# Side-chain changes in a nanobody against a Rubisco small subunit

The target was ribulose bisphosphate carboxylase small subunit, chloroplastic 2, from Chlamydomonas reinhardtii: MMVWTPVNNKMFETFSYLPPLSDEQIAAQVDYIVANGWIPCLEFAESDKAYVSNESAIRFGSVSCLYYDNRYWTMWKLPMFGCRDPMQVLREIVACTKAFPDAYVRLVAFDNQKQVQIMGFLVQRPKSARDWQPANKRSV

Starting nanobody, numbered sequentially along the chain: QLQLVESGGGLVQAGGSMRLSCAASRNLVFHEMGWHRQAPGKQRELVAKIFFESTTYADSVKGRFTISRDNTKNTVYLQMNSLKVEDTAVYYCAAEELRNGETYWGQGTQVTVSS

Predicted complex (target, then binder):
């Protein structure tokens, strides 16, 4: 079993255990979200805030629960209620990534009838990102 | 590697119309697509570009040319109307990948407008 080794415990908030998606794969996921009537929402985190450190993990487990990890990414605009056009989602992805080029950007989708987040995945890593390693590297 | 193949060029009389096509080897949704042209002895110049629904045109072609895209066919079109002799050139398709700024070019298609 191949396991990704975290670098300074920064990998989990960026989906660092998943390979990068191609633009074609991102577009296919956007089509899937819109076809299911789920609500797309973009979130971003700048590269210096998109991680969990060993110090942060200790605070979650041993001190006041004011904060547990960097799971409170910043919302890009609002959730896209009523979106039926995948091109609108793709336009917002590029707009967000242009506005915040040194940020991790993720697309999440909500099923508002079930009140759950159905899925989430990265649509941008900053060029400085070192949170993902290719499959030919393994920790175990 | 993204490959672009232009088609639809040829000979047309002034005042006529022609549609160029640019077929891509893969999905173009995250690319700014464009048409450029190069007349003999001239530098290559932008004709039109499209990014999602936003279009930009050279002043010399505004109102006569229309750029469009069909993402289901990975194809970009240039509809050229009211053609003039000065529109004679080799027309090149270009794709700029928005995430890394890399530009890909087709091999070009000749458009000749006779008077």
């Amino acid at each position: 079993m191949m396991v990704w080794t975290p670098v300074n415990n920064k990998m989990f908030e960026t989906f660092s255990y998943l390979p990068p998606l191609s633009d074609e794969q991102i577009a296919a996921q956007v089509d899937y979200i819109v076809a299911n009537g789920w609500i797309p929402c973009l979130e971003f985190a700048e590269s210096d805030k998109a991680y969990v450190s060993n110090e942060s993990a200790i605070r979650f487990g041993s001190v006041s629960c004011l904060y547990y990890d960097n799971r409170y990414w910043t919302m890009w605009k609002l959730p896209m209620f009523g979106c039926r056009d995948p091109m609108q989602v793709l336009r917002e992805i590029v707009a967000c990534t242009k506005a915040f080029p040194d940020a991790y950007v993720r697309l999440v989708a909500f099923d508002n009838q079930k009140q759950v987040q159905i899925m989430g995945f990265l649509v941008q890593r900053p060029k400085s990102a070192r949170d993902w390693q290719p499959a030919n590297k393994r920790s175990v | 590697q993204l490959q672009l193949v232009e088609s639809g060029g040829g000979l047309v009389q002034a005042g006529g119309s022609m549609r160029l096509s640019c077929a891509a080897s893969r999905n173009l949704v995250f690319h700014e697509m464009g048409w450029h042209r190069q007349a003999p002895g001239k530098q290559r110049e932008l004709v039109a570009k499209i990014f999602f629904e936003s279009t930009t045109y050279a002043d010399s072609v505004k109102g006569r040319f229309t750029i469009s895209r069909d993402n289901t066919k990975n194809t970009v079109y240039l509809q050229m109307n009211s053609l003039k002799v000065e529109d004679t050139a080799v027309y090149y398709c270009a794709a700029e990948e928005l995430r890394n700024g890399e530009t890909y070019w087709g091999q070009g298609t000749q458009v000749t407008v006779s008077s």

All structures and binding outcomes here were predicted by computer rather than measured.

Candidate 1. The changes were Phe52→Tyr in the binder's CDR2 and Glu97→Lys in CDR3. The starting design, the first incumbent, had no reliable pose, so its contacts were unknown. Predicted binding strength seemed probably lower than the incumbent's. The added hydroxyl and reversed charge left the pose unsettled.

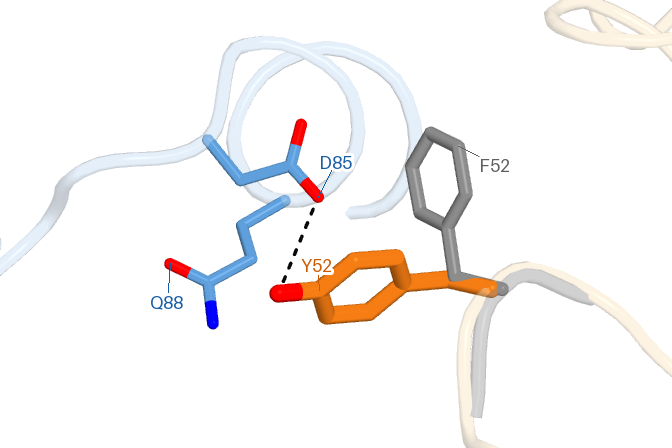
Phe52→Tyr near target Asp85 and Gln88, with the old binder overlaid on the new pose (old side chain gray, new orange, target blue). Dashes in these pictures mark polar contacts in a single prediction; a bond that most other predictions lack is treated as absent in the text.

Candidate 2. Arg99→Tyr replaced a positive CDR3 residue, its partners unknown, with an aromatic one. This probably lowered predicted affinity. No dependable interface emerged to explain why.

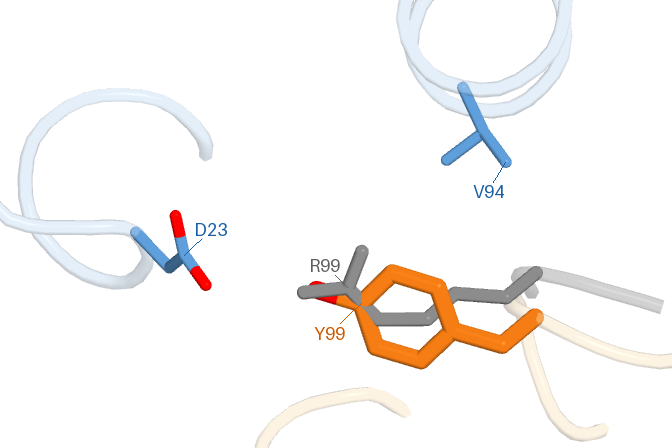
Arg99→Tyr near target Asp23 and Val94, old binder overlaid on the new pose.

Candidate 3. Arg26→Glu, Phe52→Trp and Leu98→Met altered all three CDRs, again without known contacts. Should the binder carry these, its affinity would probably fall, according to the prediction. Its placement stayed uncertain.

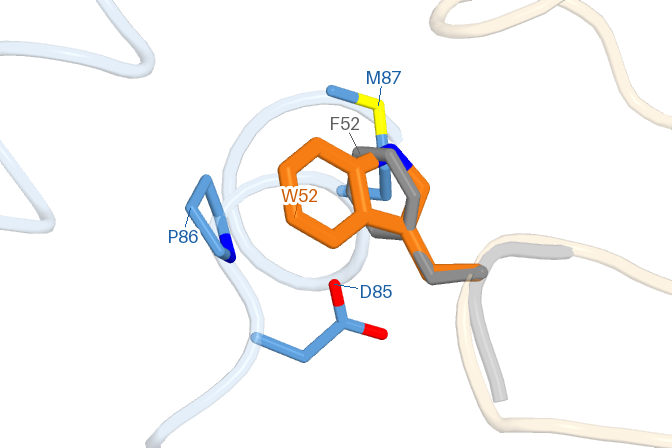
Phe52→Trp near target Asp85, Pro86 and Met87, old binder overlaid on the new pose.

Candidate 4. Asn27→Lys and Phe30→Arg in CDR1, with Glu97→Met in CDR3, made the loops more positive. After these changes, the modelled binder likely bound more loosely. It still lacked a trustworthy pose, and the starting design remained the incumbent.

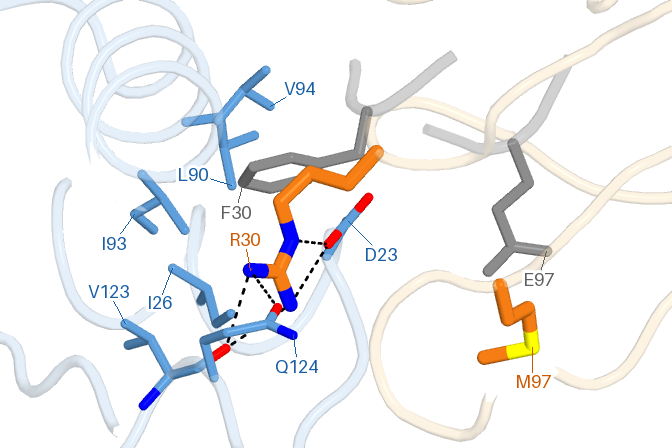
Phe30→Arg and Glu97→Met with target Asp23, Ile26, Leu90, Ile93 and Val94.

Candidate 5. His31→Phe in CDR1 and Leu98→Gln in CDR3 replaced residues with no established partners. The predicted verdict was a greatly improved binder, which became the incumbent. A defined pose appeared, with Gln98 against target Val94 and Phe31 making no lasting target contact. Phe31 may have shaped its loop, but neither change could be credited alone.

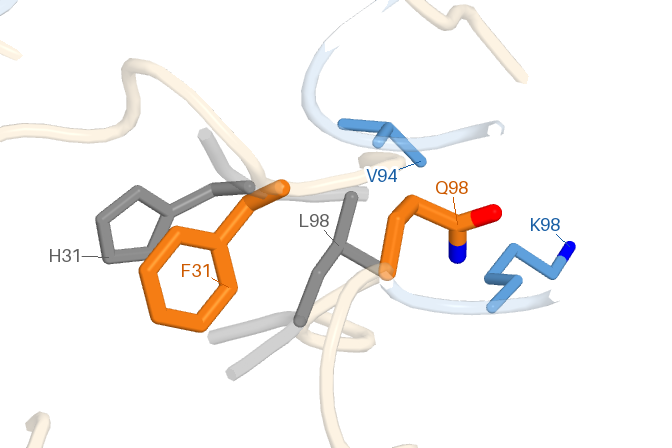
Leu98→Gln and His31→Phe with target Val94 and Lys98.

Candidate 6. Phe51→Leu removed a CDR2 ring that only grazed target Val94. Predicted binding strength was higher than the incumbent's, and the change was kept. Leu51 had no consistent target contact, so the gain was perhaps indirect, with a smaller side chain letting the loop settle.

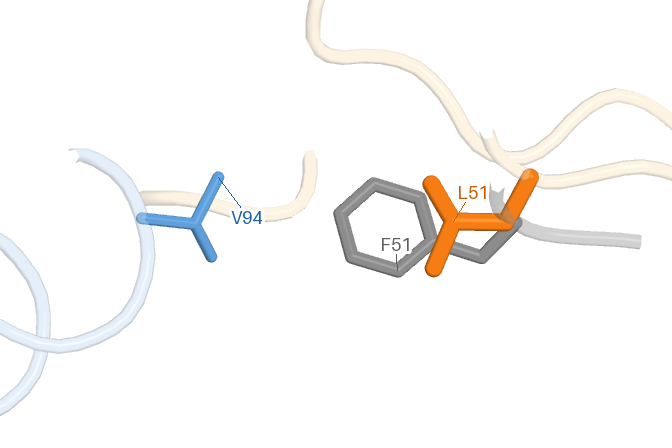
Phe51→Leu with target Val94.

Candidate 7. This combined Phe52→Ile, Glu53→Asp and Arg99→Tyr. In CDR2, Phe52 had rested on target Met87, Leu90 and Arg91, and Glu53 on Met87, near the similarly charged Asp85. Arg99 had formed a salt bridge with target Asp23 and touched Val94 and Thr97. Together the changes sharply lowered predicted affinity and were dropped. Ile52 added target Val94 and Asp53 paired with Arg91, but Tyr99 moved to target Pro101 and Lys127, while binder Gln98 and Val29 left Val94 and Ala27, respectively. Losing the Asp23 salt bridge may have helped outweigh the gains.

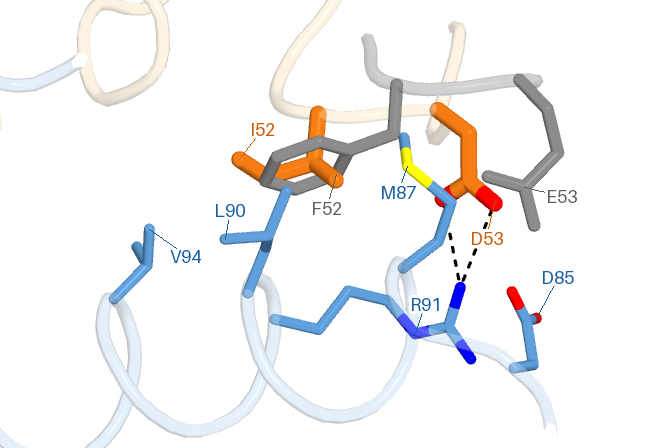
Phe52→Ile and Glu53→Asp with target Asp85, Met87, Leu90, Arg91 and Val94.

Candidate 8. Phe52→Tyr alone added a hydroxyl to the ring lying against target Met87, Leu90 and Arg91. Afterward, the binder was expected to bind far more loosely, and the incumbent stayed. The pose became unreliable, suggesting that this largely nonpolar patch could not accommodate the hydroxyl's bulk or polarity.

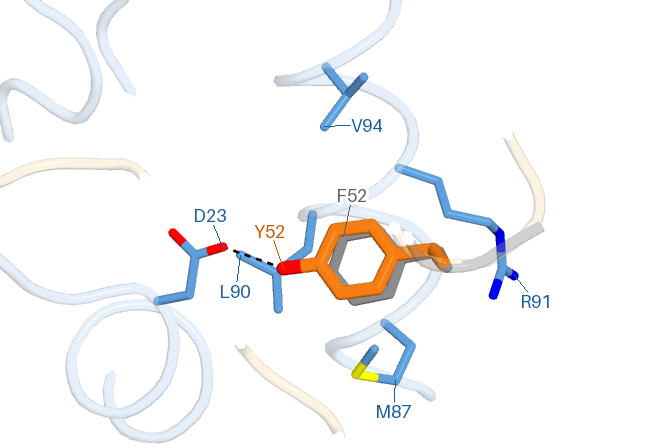
Phe52→Tyr near target Met87, Leu90, Arg91 and Val94, old binder overlaid on the new pose.

Candidate 9. Thr55→Pro changed a CDR2 residue without a steady partner, and Glu97→Asn removed a negative charge near target Asp23. The computed verdict was an impaired binder, which was discarded. Neither new residue engaged the target. Despite new hydrogen bonds elsewhere, binder Val29 lost target Ala27, and Arg99 lost Val94 and Thr97. Proline's rigidity or the shifted packing may have offset any relief from repulsion.

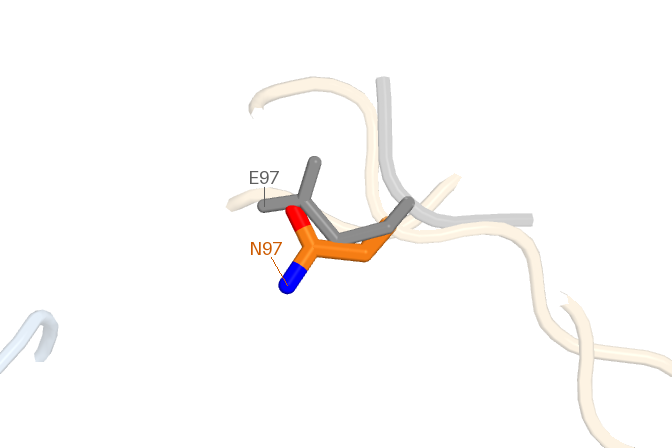
Glu97→Asn, with no target residue close enough to draw.

Candidate 10. Glu97→Asn, again near target Asp23, was paired with Thr103→Ser at a CDR3 position lacking stable contact. Predicted binding strength was lower than the incumbent's, so neither was kept. Neither new residue found a partner. Binder Phe30 gained target Ile26, but Phe52 traded Met87 for Val94, and Val29 again lost Ala27. Removing the repulsion was apparently not enough.

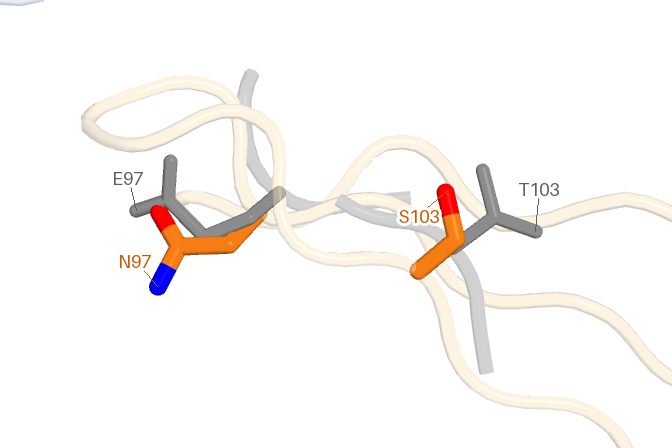
Glu97→Asn and Thr103→Ser, with no target residue within drawing range.

Candidate 11. Ser54→Glu in CDR2 joined Glu97→Asn and Asn100→Thr in CDR3. Glu97 had sat near target Asp23, while the other two had no regular partners. The trio slightly raised predicted affinity and was carried forward. This time Asn97 hydrogen-bonded to Asp23, while Glu54 and Thr100 stayed unengaged. Binder Phe30 reached target Ile26, Phe52 reached Val94, and Gln98 hydrogen-bonded to Lys98, although Val29 and Arg99 gave up some packing. Turning repulsion into a hydrogen bond plausibly helped, since both earlier Asn97 candidates lacked that bond, but the change was never tested alone.

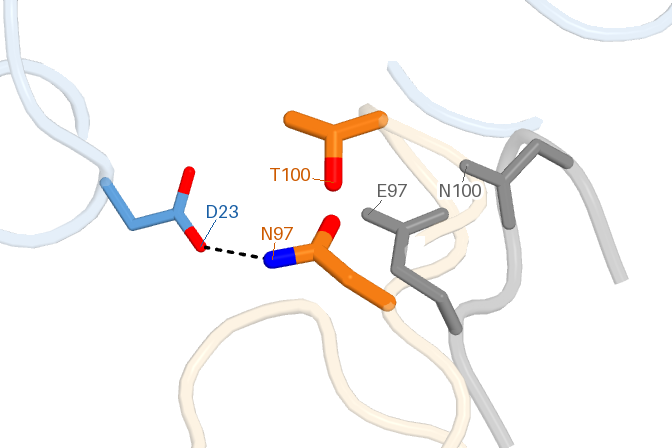
Glu97→Asn and Asn100→Thr with target Asp23.

Candidate 12. Glu54→Trp enlarged an unengaged CDR2 residue, and Gln98→Ile replaced one that touched target Val94 and hydrogen-bonded to Lys98. Should the binder carry both, its predicted affinity would fall steeply, so the incumbent stood. Trp54 lay against target Arg91, and Ile98 kept both neighbours but lost the hydrogen bond. That loss, or tryptophan's bulk in place of an acid, may have been responsible.

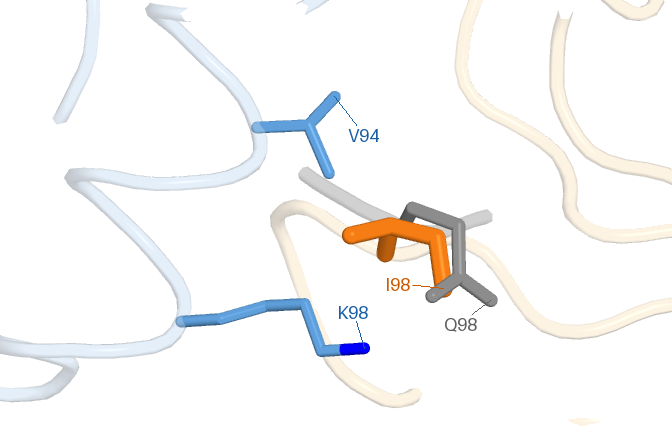
Gln98→Ile with target Val94 and Lys98.

Candidate 13. Phe52→Tyr came with Arg99→Tyr. Phe52 had covered target Met87, Leu90, Arg91 and Val94, while Arg99 had paired with target Asp23, touched Ile26 and hydrogen-bonded to the Val123 backbone. After these changes, the modelled binder bound far more loosely and was set aside. No credible pose remained. The hydroxyl at 52 had already proved costly alone, and Tyr99 presumably could not replace arginine's charge.

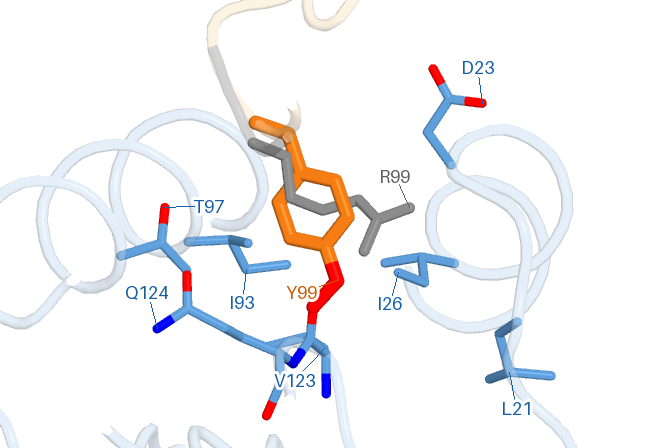
Arg99→Tyr with target Asp23, Ile26, Ile93, Thr97 and Val123.

Candidate 14. Met33→Val changed a CDR1 residue without sustained target contact. Glu53→Asp shortened an acid that by now touched target Met87 and formed a salt bridge with Arg91. The predicted verdict was a slightly improved binder, the new incumbent. Asp53 preserved both interactions, Val33 stayed unengaged, and binder Val29 regained contact with target Asp23. These small differences did not clearly explain the gain.

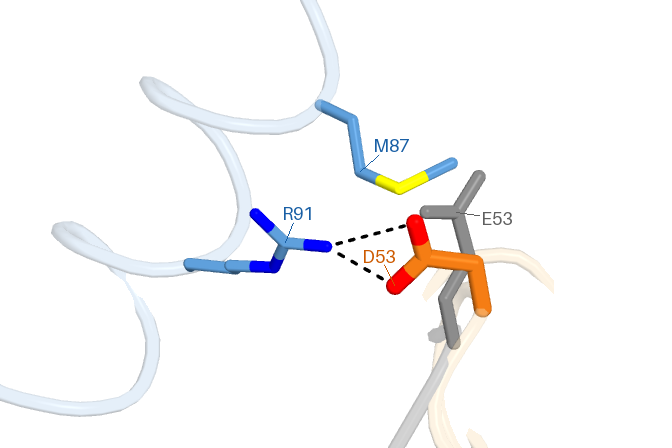
Glu53→Asp with target Met87 and Arg91.

Candidate 15. Asp53→Tyr and Arg99→Ile replaced the salt-bridge partners of target Arg91 and Asp23, respectively. Predicted binding strength was far below the incumbent's, and both changes were rejected. The binder could no longer be placed reliably, plausibly because neutral side chains could sustain neither bridge.

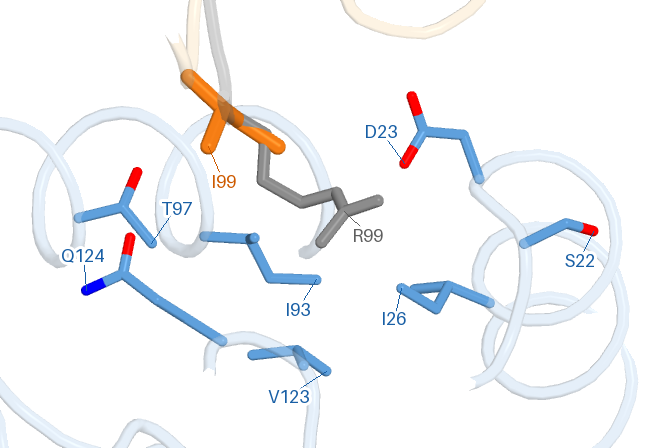
Arg99→Ile with target Asp23, Ile26, Ile93, Thr97 and Val123.

Candidate 16. Phe52→Glu put an acid where the ring had met target Met87, Leu90, Arg91 and Val94. Arg99→Phe replaced the residue contacting target Asp23, Ile26, Ile93 and Val123. The pair greatly lowered predicted affinity, leaving the incumbent in place. The pose was unresolved, but a charge on a nonpolar patch and a lost salt bridge were both plausible causes.

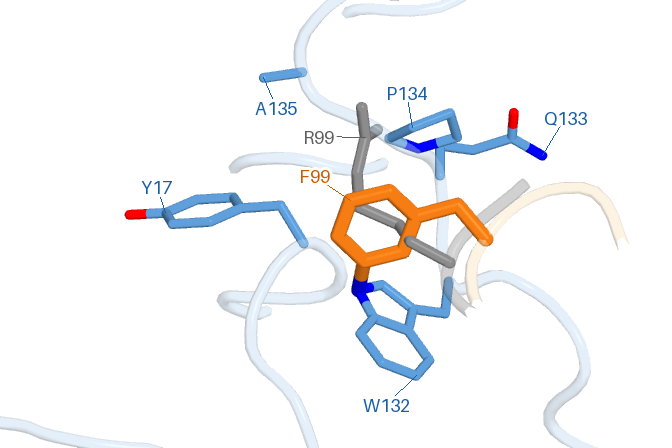
Arg99→Phe near target Tyr17, Trp132, Gln133, Pro134 and Ala135, old binder overlaid on the new pose.

Candidate 14 was the best overall, with a confidently modelled interface and far better predicted binding than the start. It carried His31→Phe, Met33→Val, Phe51→Leu, Glu53→Asp, Ser54→Glu, Glu97→Asn, Leu98→Gln and Asn100→Thr.

Final sequence: QLQLVESGGGLVQAGGSMRLSCAASRNLVFFEVGWHRQAPGKQRELVAKILFDETTYADSVKGRFTISRDNTKNTVYLQMNSLKVEDTAVYYCAAENQRTGETYWGQGTQVTVSS

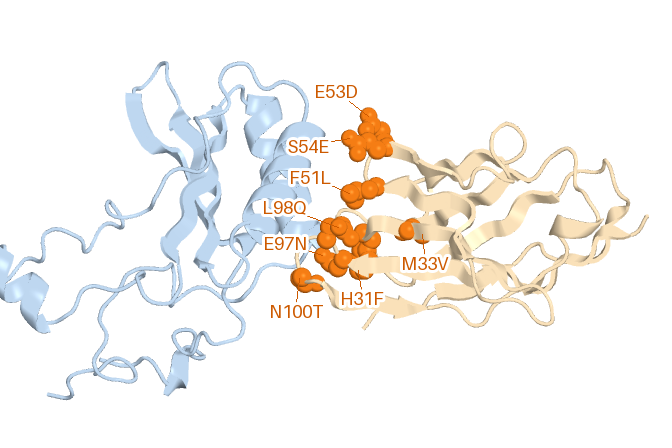
The final complex, target pale blue and binder pale orange, with side chains differing from the start as orange spheres.

The predictions favored nonpolar packing on the target's helices, bordered by matched polar groups. Binder Phe30 covered target Asp23, Ile26, Leu90, Ile93 and Val94, while Phe52 covered Met87, Leu90, Arg91 and Val94. Binder Asn27 and Val29 added packing around target Glu24 and Ala27. Around this core, the preferred binder had an acid at 53 for target Arg91, amides at 97 and 98 for Asp23 and Lys98, and arginine at 99 for Asp23 and the Val123 backbone. Leucine was preferred to phenylalanine at 51, even without steady contact.

The predictions most clearly disfavored tyrosine at 52. Every candidate that replaced Phe52 or Arg99 also fared worse or probably worse, though most carried other changes too. Extra packing did not rescue candidates that gave up the salt bridge at 99 or the hydrogen bond at 98.